Substitutions in a minibinder against a bacterial toxin

The starting design is a largely helical, 93-residue minibinder that lies across the helices of a toxin from Gammaproteobacteria and pairs a short strand with one of the toxin's own. All structures and binding changes here are computed predictions, not measurements.

Target sequence: MADFKLNKAAEEDLEHIYEYGIISFGLKQADDYYDGLIDHFHKLADNPYLWQTVDSIRAGYRRSIYTGESVYYRIDGETVEIMRILGSQDVTKEIE

Starting design: DELKKLGIVDKDGWVVLNTPKSKRKIRRYLIKQFRKILALAKEQKATGKKPKASKTTASMIDKILKRGVLPDAIAEMAPAAEVDAAEAAADAQ

The predicted pose of the binder on its target:
């Protein structure tokens, strides 16, 4: 069974994305974005090898794109471990 | 902490949100955290005094005050109890 889970850093990234969305666009739009992002995580867990590796950034990581977010993850058996959810401008700074 | 009390953190510290129930629990948690930040921002605007807060919370307060946070965003947020009841009803369907 394909599954996913978030480390603490990715959960904090999700929190900041949601809060920024409320501040910038309002609750309805933030909820829609949240729903879409979670749906993307399900799709990612269903086909975890579909997305490219990013070993140059961090060995064993892969990157998936949802709108303006880069979702960095790794695969542990049948489970996708989501490590970070970053906007394109923050990728190198947050991972390093 | 609060995430562990919700039963959505596994024994290794991973946050599990792969079910409708866990997704709902995390959304509720995020709304609750945002309401705390809004309350602090409102108090800071009214009193002119910075509240005791983490650097992350202080940054969010600054964003709220600088952007002139949409009053409709605040008014549209249901009380936590109403959100819980609506989501529980949706899950029961």
């Amino acid at each position: 069974m394909a599954d996913f889970k978030l480390n603490k850093a990715a959960e904090e990234d999700l929190e900041h994305i949601y809060e920024y969305g409320i501040i910038s666009f309002g609750l309805k739009q933030a909820d829609d974005y949240y729903d879409g992002l979670i749906d993307h995580f399900h799709k990612l867990a269903d086909n975890p090898y579909l997305w490219q590796t990013v070993d140059s950034i961090r060995a064993g990581y892969r990157r998936s794109i949802y709108t303006g977010e880069s979702v960095y993850y790794r695969i542990d058996g049948e489970t996708v471990e989501i490590m970070r959810i970053l906007g394109s401008q923050d990728v190198t700074k947050e991972i390093e | 902490d609060e995430l562990k009390k919700l039963g959505i953190v596994d024994k290794d510290g991973w946050v599990v949100l792969n079910t409708p129930k866990s997704k709902r629990k995390i959304r509720r948690y995020l709304i609750k955290q945002f309401r705390k930040i809004l309350a602090l921002a409102k108090e800071q605007k009214a009193t002119g005094k910075k509240p005791k807060a983490s650097k992350t919370t202080a940054s969010m307060i600054d964003k709220i005050l600088k952007r002139g946070v949409l009053p409709d965003a605040i008014a549209e947020m249901a009380p936590a109890a109403e959100v819980d009841a609506a989501e529980a009803a949706a899950d029961a369907q």

On the binder's strand, Val15 makes a backbone hydrogen bond with target Leu6, and Trp14 covers the neighboring surface. From binder helix 2, Lys23 and Arg27 form salt bridges with target Asp35 and Asp31, while Leu30, Ile31 and Phe34 follow the target helix from Glu15 to Ile23. Helix 3 meets target His16, Glu19 and Ile23, and helix 4 reaches target Leu27. Each mutant is compared with the baseline, the best design so far.

With L30F, computed binding goes up. The binder's leucine in helix 2 touches target Glu15, Tyr18 and Tyr34; the phenylalanine keeps the first two and reaches Leu14, while binder Arg27 gains a hydrogen bond to target Tyr18. A larger nonpolar ring probably fills this space between target helices better. This mutant becomes the baseline.

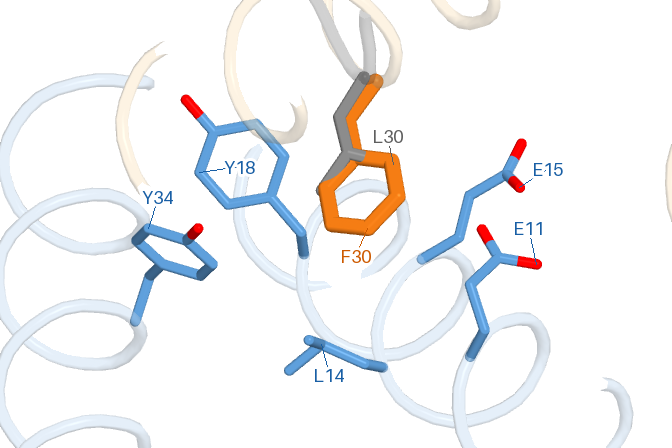
L30F, with the old side chain in gray, the new in orange, and target residues including Leu14, Glu15, Tyr18 and Tyr34 in blue. In every panel, a dashed line is a polar contact in that particular model; the text follows the consensus of the predictions, so the two can differ.

K23T+F30I is a far poorer predicted binder and is dropped. Threonine still contacts target Tyr34 and Ile38 but cannot replace lysine's salt bridge to Asp35, and isoleucine loses target Leu14. Helix 3 also gives up contacts with target His16 and Tyr20. Either substitution could be responsible, or both.

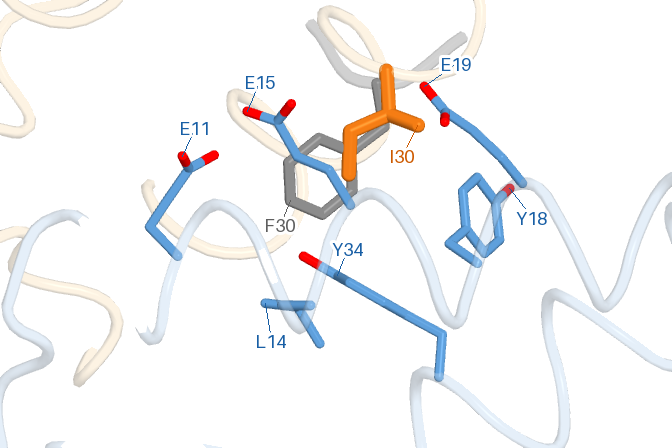
F30I beside target Leu14, Glu15, Tyr18 and Tyr34.

W14F leaves computed binding about the same. The smaller ring on the binder's strand still covers target Lys5, Leu6, Asn7 and Glu81, losing only Met83, which suggests that this contact adds little. The baseline keeps tryptophan.

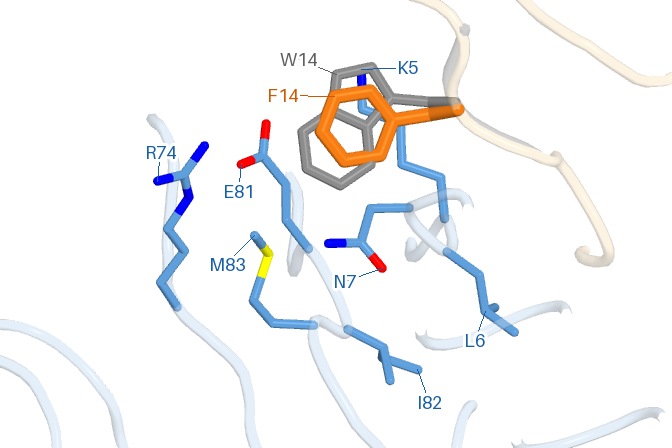
W14F with target Lys5, Leu6, Asn7, Glu81 and Met83.

I26L+T56W is favored by the calculation. Binder residue 26 only grazes the target before and after. In helix 3, threonine touches just target His16, whereas tryptophan spans His16 and Tyr20 and donates a hydrogen bond to Glu19. The broad indole looks the likelier contributor, though this mutant cannot separate the two substitutions. Both are carried forward.

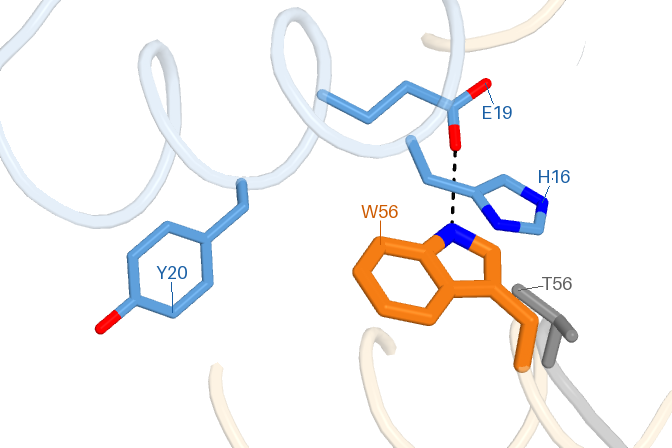
T56W with target His16, Glu19 and Tyr20.

F30H+Q33V is predicted to diminish binding. Histidine retains target Leu14, Glu15 and Tyr18 and adds a hydrogen bond to Glu11, but loses Tyr34, as does the backbone hydrogen bond involving binder Lys23. Valine largely gives up glutamine's contact with target Glu15. A polar ring may suit this site poorly, although the shorter valine could also matter. Neither is kept.

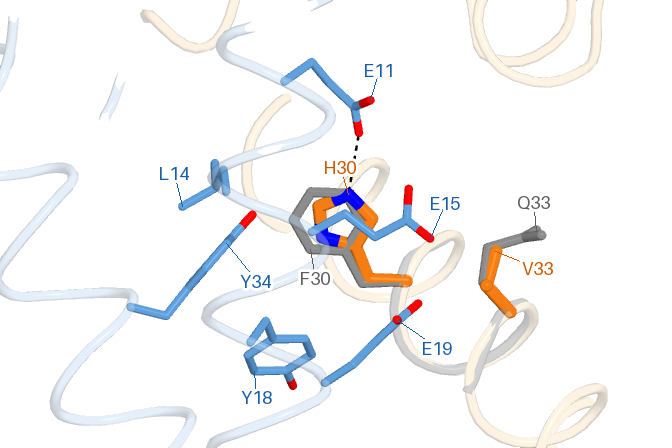
F30H+Q33V near target Glu11, Leu14, Glu15, Tyr18 and Tyr34.

Y29E makes little difference to predicted binding. The tyrosine in helix 2 merely brushes target Glu11 and Glu15, and glutamate finds no lasting partner, as fits a position at the rim of the interface. The baseline is unchanged.

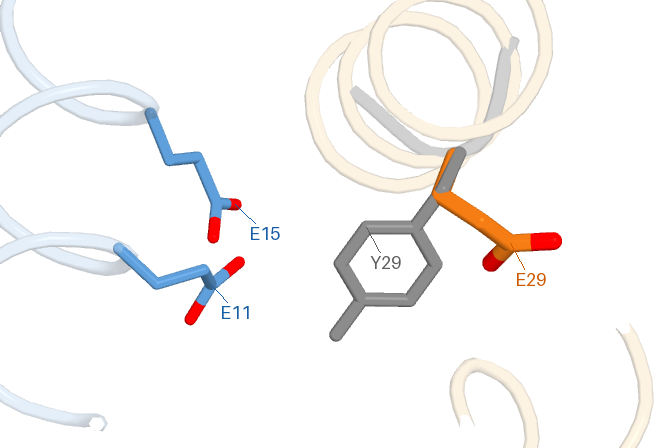
Y29E near target Glu11 and Glu15.

F34M is about neutral in the calculation and is not adopted. Further along helix 2, methionine lies against the same target residues as phenylalanine: Glu19, Ile22 and Ile23. A flexible hydrophobic chain apparently serves as well as a ring here.

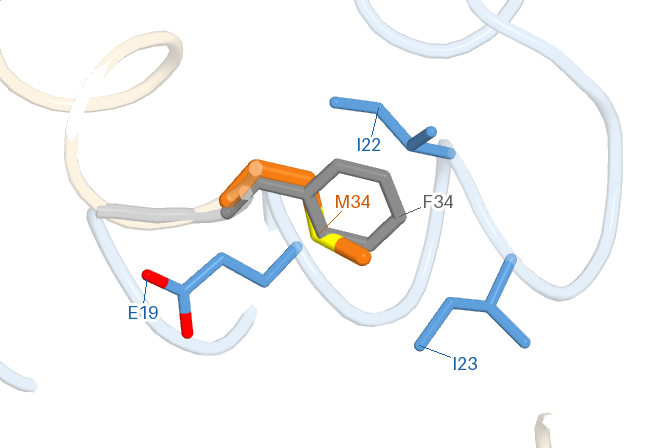
F34M with target Glu19, Ile22 and Ile23.

For I37M+A73V, computed binding holds roughly steady. Methionine in helix 2 loosens isoleucine's contact with target Glu19. Valine in helix 4 leaves alanine's place against target Gly26 and Leu27 and only skims Ile22. These contacts seem dispensable, though opposing effects could cancel. Neither substitution goes forward.

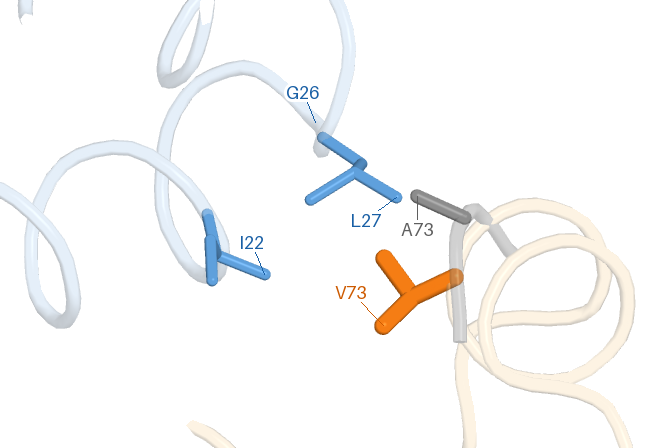
A73V near target Ile22, Gly26 and Leu27.

I64V is about as good a predicted binder as the baseline. Valine is a carbon smaller yet still reaches target Ile23 from helix 3, so the extra bulk appears unnecessary. Isoleucine stays.

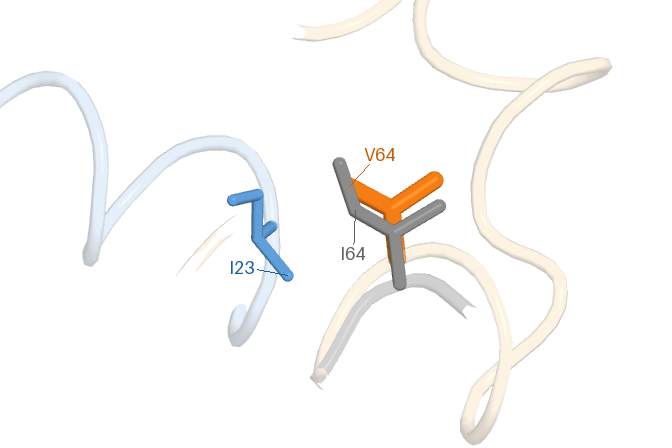
I64V beside target Ile23.

M60W is disfavored by the calculation and set aside. Both side chains contact target Tyr20 and Ile23, but with tryptophan here, binder Trp56 and Lys63 lose target Tyr20, and binder Ile37 loses target Glu19. The rigid, bulky ring may be crowding out its neighbors around helix 3.

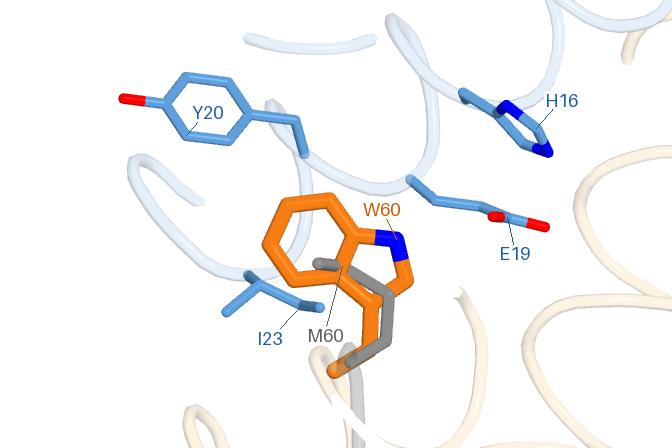
M60W with target His16, Glu19, Tyr20 and Ile23.

With V15E, computed binding goes down. The strand's backbone hydrogen bond to target Leu6 survives, but where valine rested against target Glu11, two negative charges now sit close together. Binder Leu3 also loses touch with that target glutamate. Repulsion is the likely cause, and valine is retained.

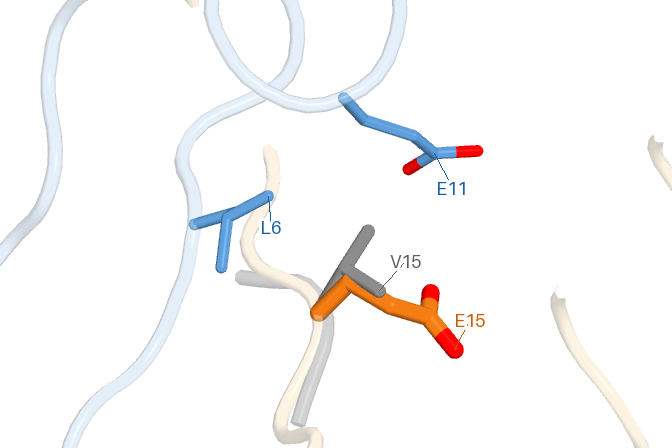
V15E beside target Leu6 and Glu11.

W56Q gives a poorer predicted binder. Glutamine touches and hydrogen-bonds to target His16, but lacks tryptophan's contact with Tyr20 and its hydrogen bond to Glu19. Since binder Leu26 is unchanged, this comparison supports a role for Trp56 itself, probably through the breadth of its ring. The baseline keeps it.

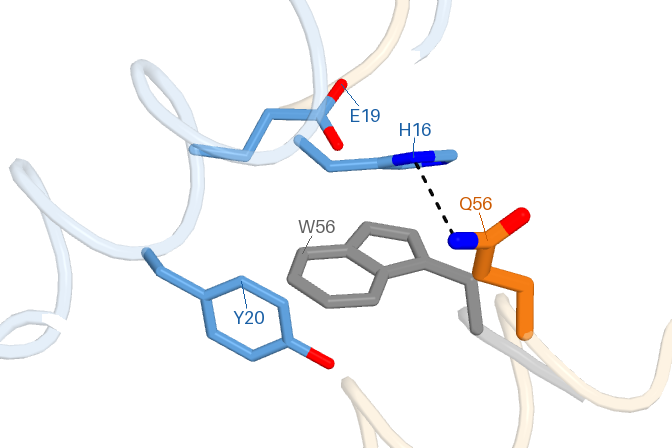
W56Q with target His16, Glu19 and Tyr20.

L26R+M60Y is predicted to diminish binding sharply and is discarded. In the baseline, the leucine lies lightly against target Glu11, Leu14 and Tyr34, and the methionine contacts target Tyr20 and Ile23. The mutant cannot be placed reliably on the target, so there are no new contacts to explain the drop or apportion it.

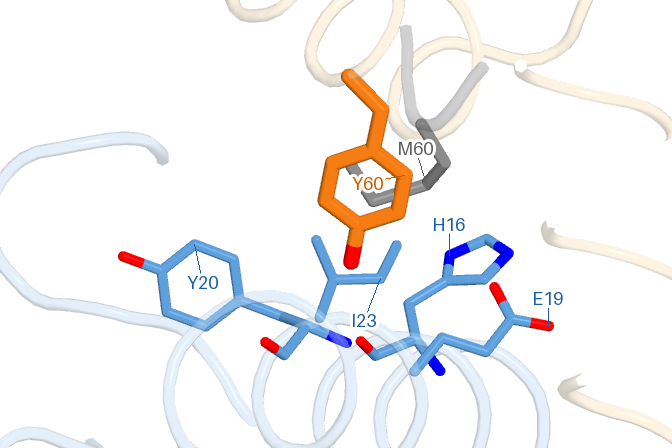
M60Y with target His16, Glu19, Tyr20 and Ile23.

K23M+R27L is strongly disfavored by the calculation. The two basic residues of helix 2 rest on target Tyr34 and between them form salt bridges with Asp31 and Asp35, which neither replacement can do. Losing that charge pairing is a plausible cause, but the modelled complex is too uncertain to confirm it. Lysine and arginine remain.

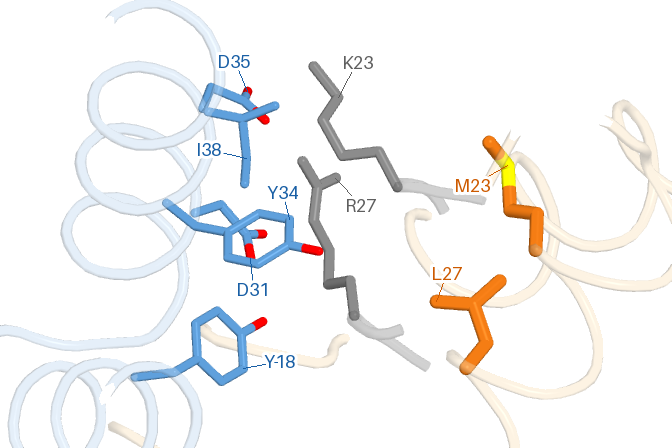
K23M+R27L, laid onto the baseline's pose, with target Tyr18, Asp31, Tyr34, Asp35 and Ile38.

F34I leaves predicted binding essentially where it was. Isoleucine keeps target Glu19 and Ile22 and trades Ile23 for Tyr18, which binder Ile31 no longer touches. As with methionine, the site seems to accept another hydrophobic shape. Phenylalanine stays in the baseline.

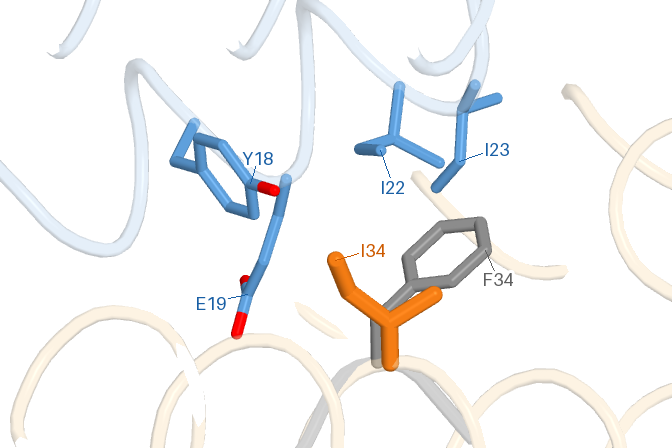
F34I with target Tyr18, Glu19, Ile22 and Ile23.

D72R is predicted to boost binding and is kept. The aspartate in helix 4 has no stable target contact, whereas arginine hydrogen-bonds to the backbone of target Ile22 and Ile23. These lie near the end of a helix, where exposed carbonyls should suit a long, positive donor. Binder Arg67 also gains a hydrogen bond to target Ser24, and binder Glu76 meets target Gly26. Further away, binder Arg27 loses a salt bridge to target Asp35 but gains a hydrogen bond to target Tyr18.

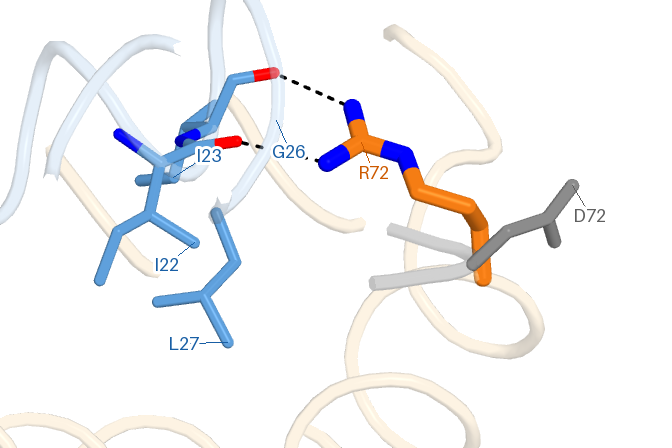
D72R with target Ile22, Ile23, Gly26 and Leu27.

The best design of the series carries I26L+L30F+T56W+D72R. It is a far better predicted binder than the start, and its interface is modelled with confidence.

Final design: DELKKLGIVDKDGWVVLNTPKSKRKLRRYFIKQFRKILALAKEQKATGKKPKASKWTASMIDKILKRGVLPRAIAEMAPAAEVDAAEAAADAQ

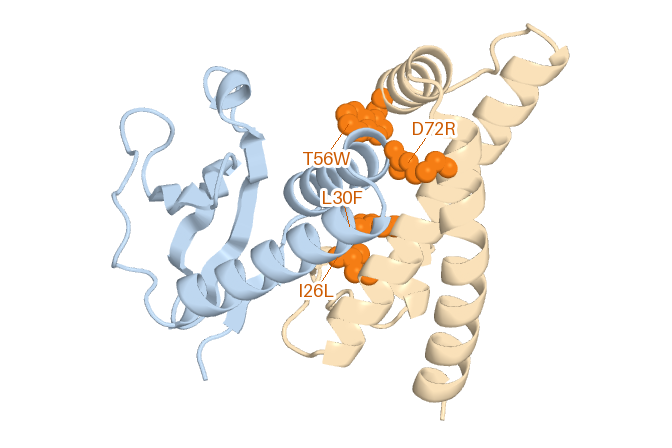
The whole final complex, with the target in pale blue, the binder in pale orange, and side chains that differ from the start as orange spheres.

Against this target, the predictions favor aromatic bulk at particular sites, flanked by positive charge. Binder position 30 does best with phenylalanine among target Leu14, Tyr18 and Tyr34, and position 56 with tryptophan across target His16, Glu19 and Tyr20. Arginine is favored at 72, facing the end of that target helix. Basic residues at 23 and 27, opposite target Asp35 and Asp31, also look important, though the evidence comes only from double mutants.

The binder has more latitude elsewhere: either tested aromatic serves at 14, several hydrophobic shapes at 34, and isoleucine or valine at 64. The predictions argue against an acid at 15, beside target Glu11, and against replacing the flexible methionine at 60 with a bulky ring. Isoleucine or histidine at 30 and arginine at 26 also deserve caution, although each was tested only alongside another substitution.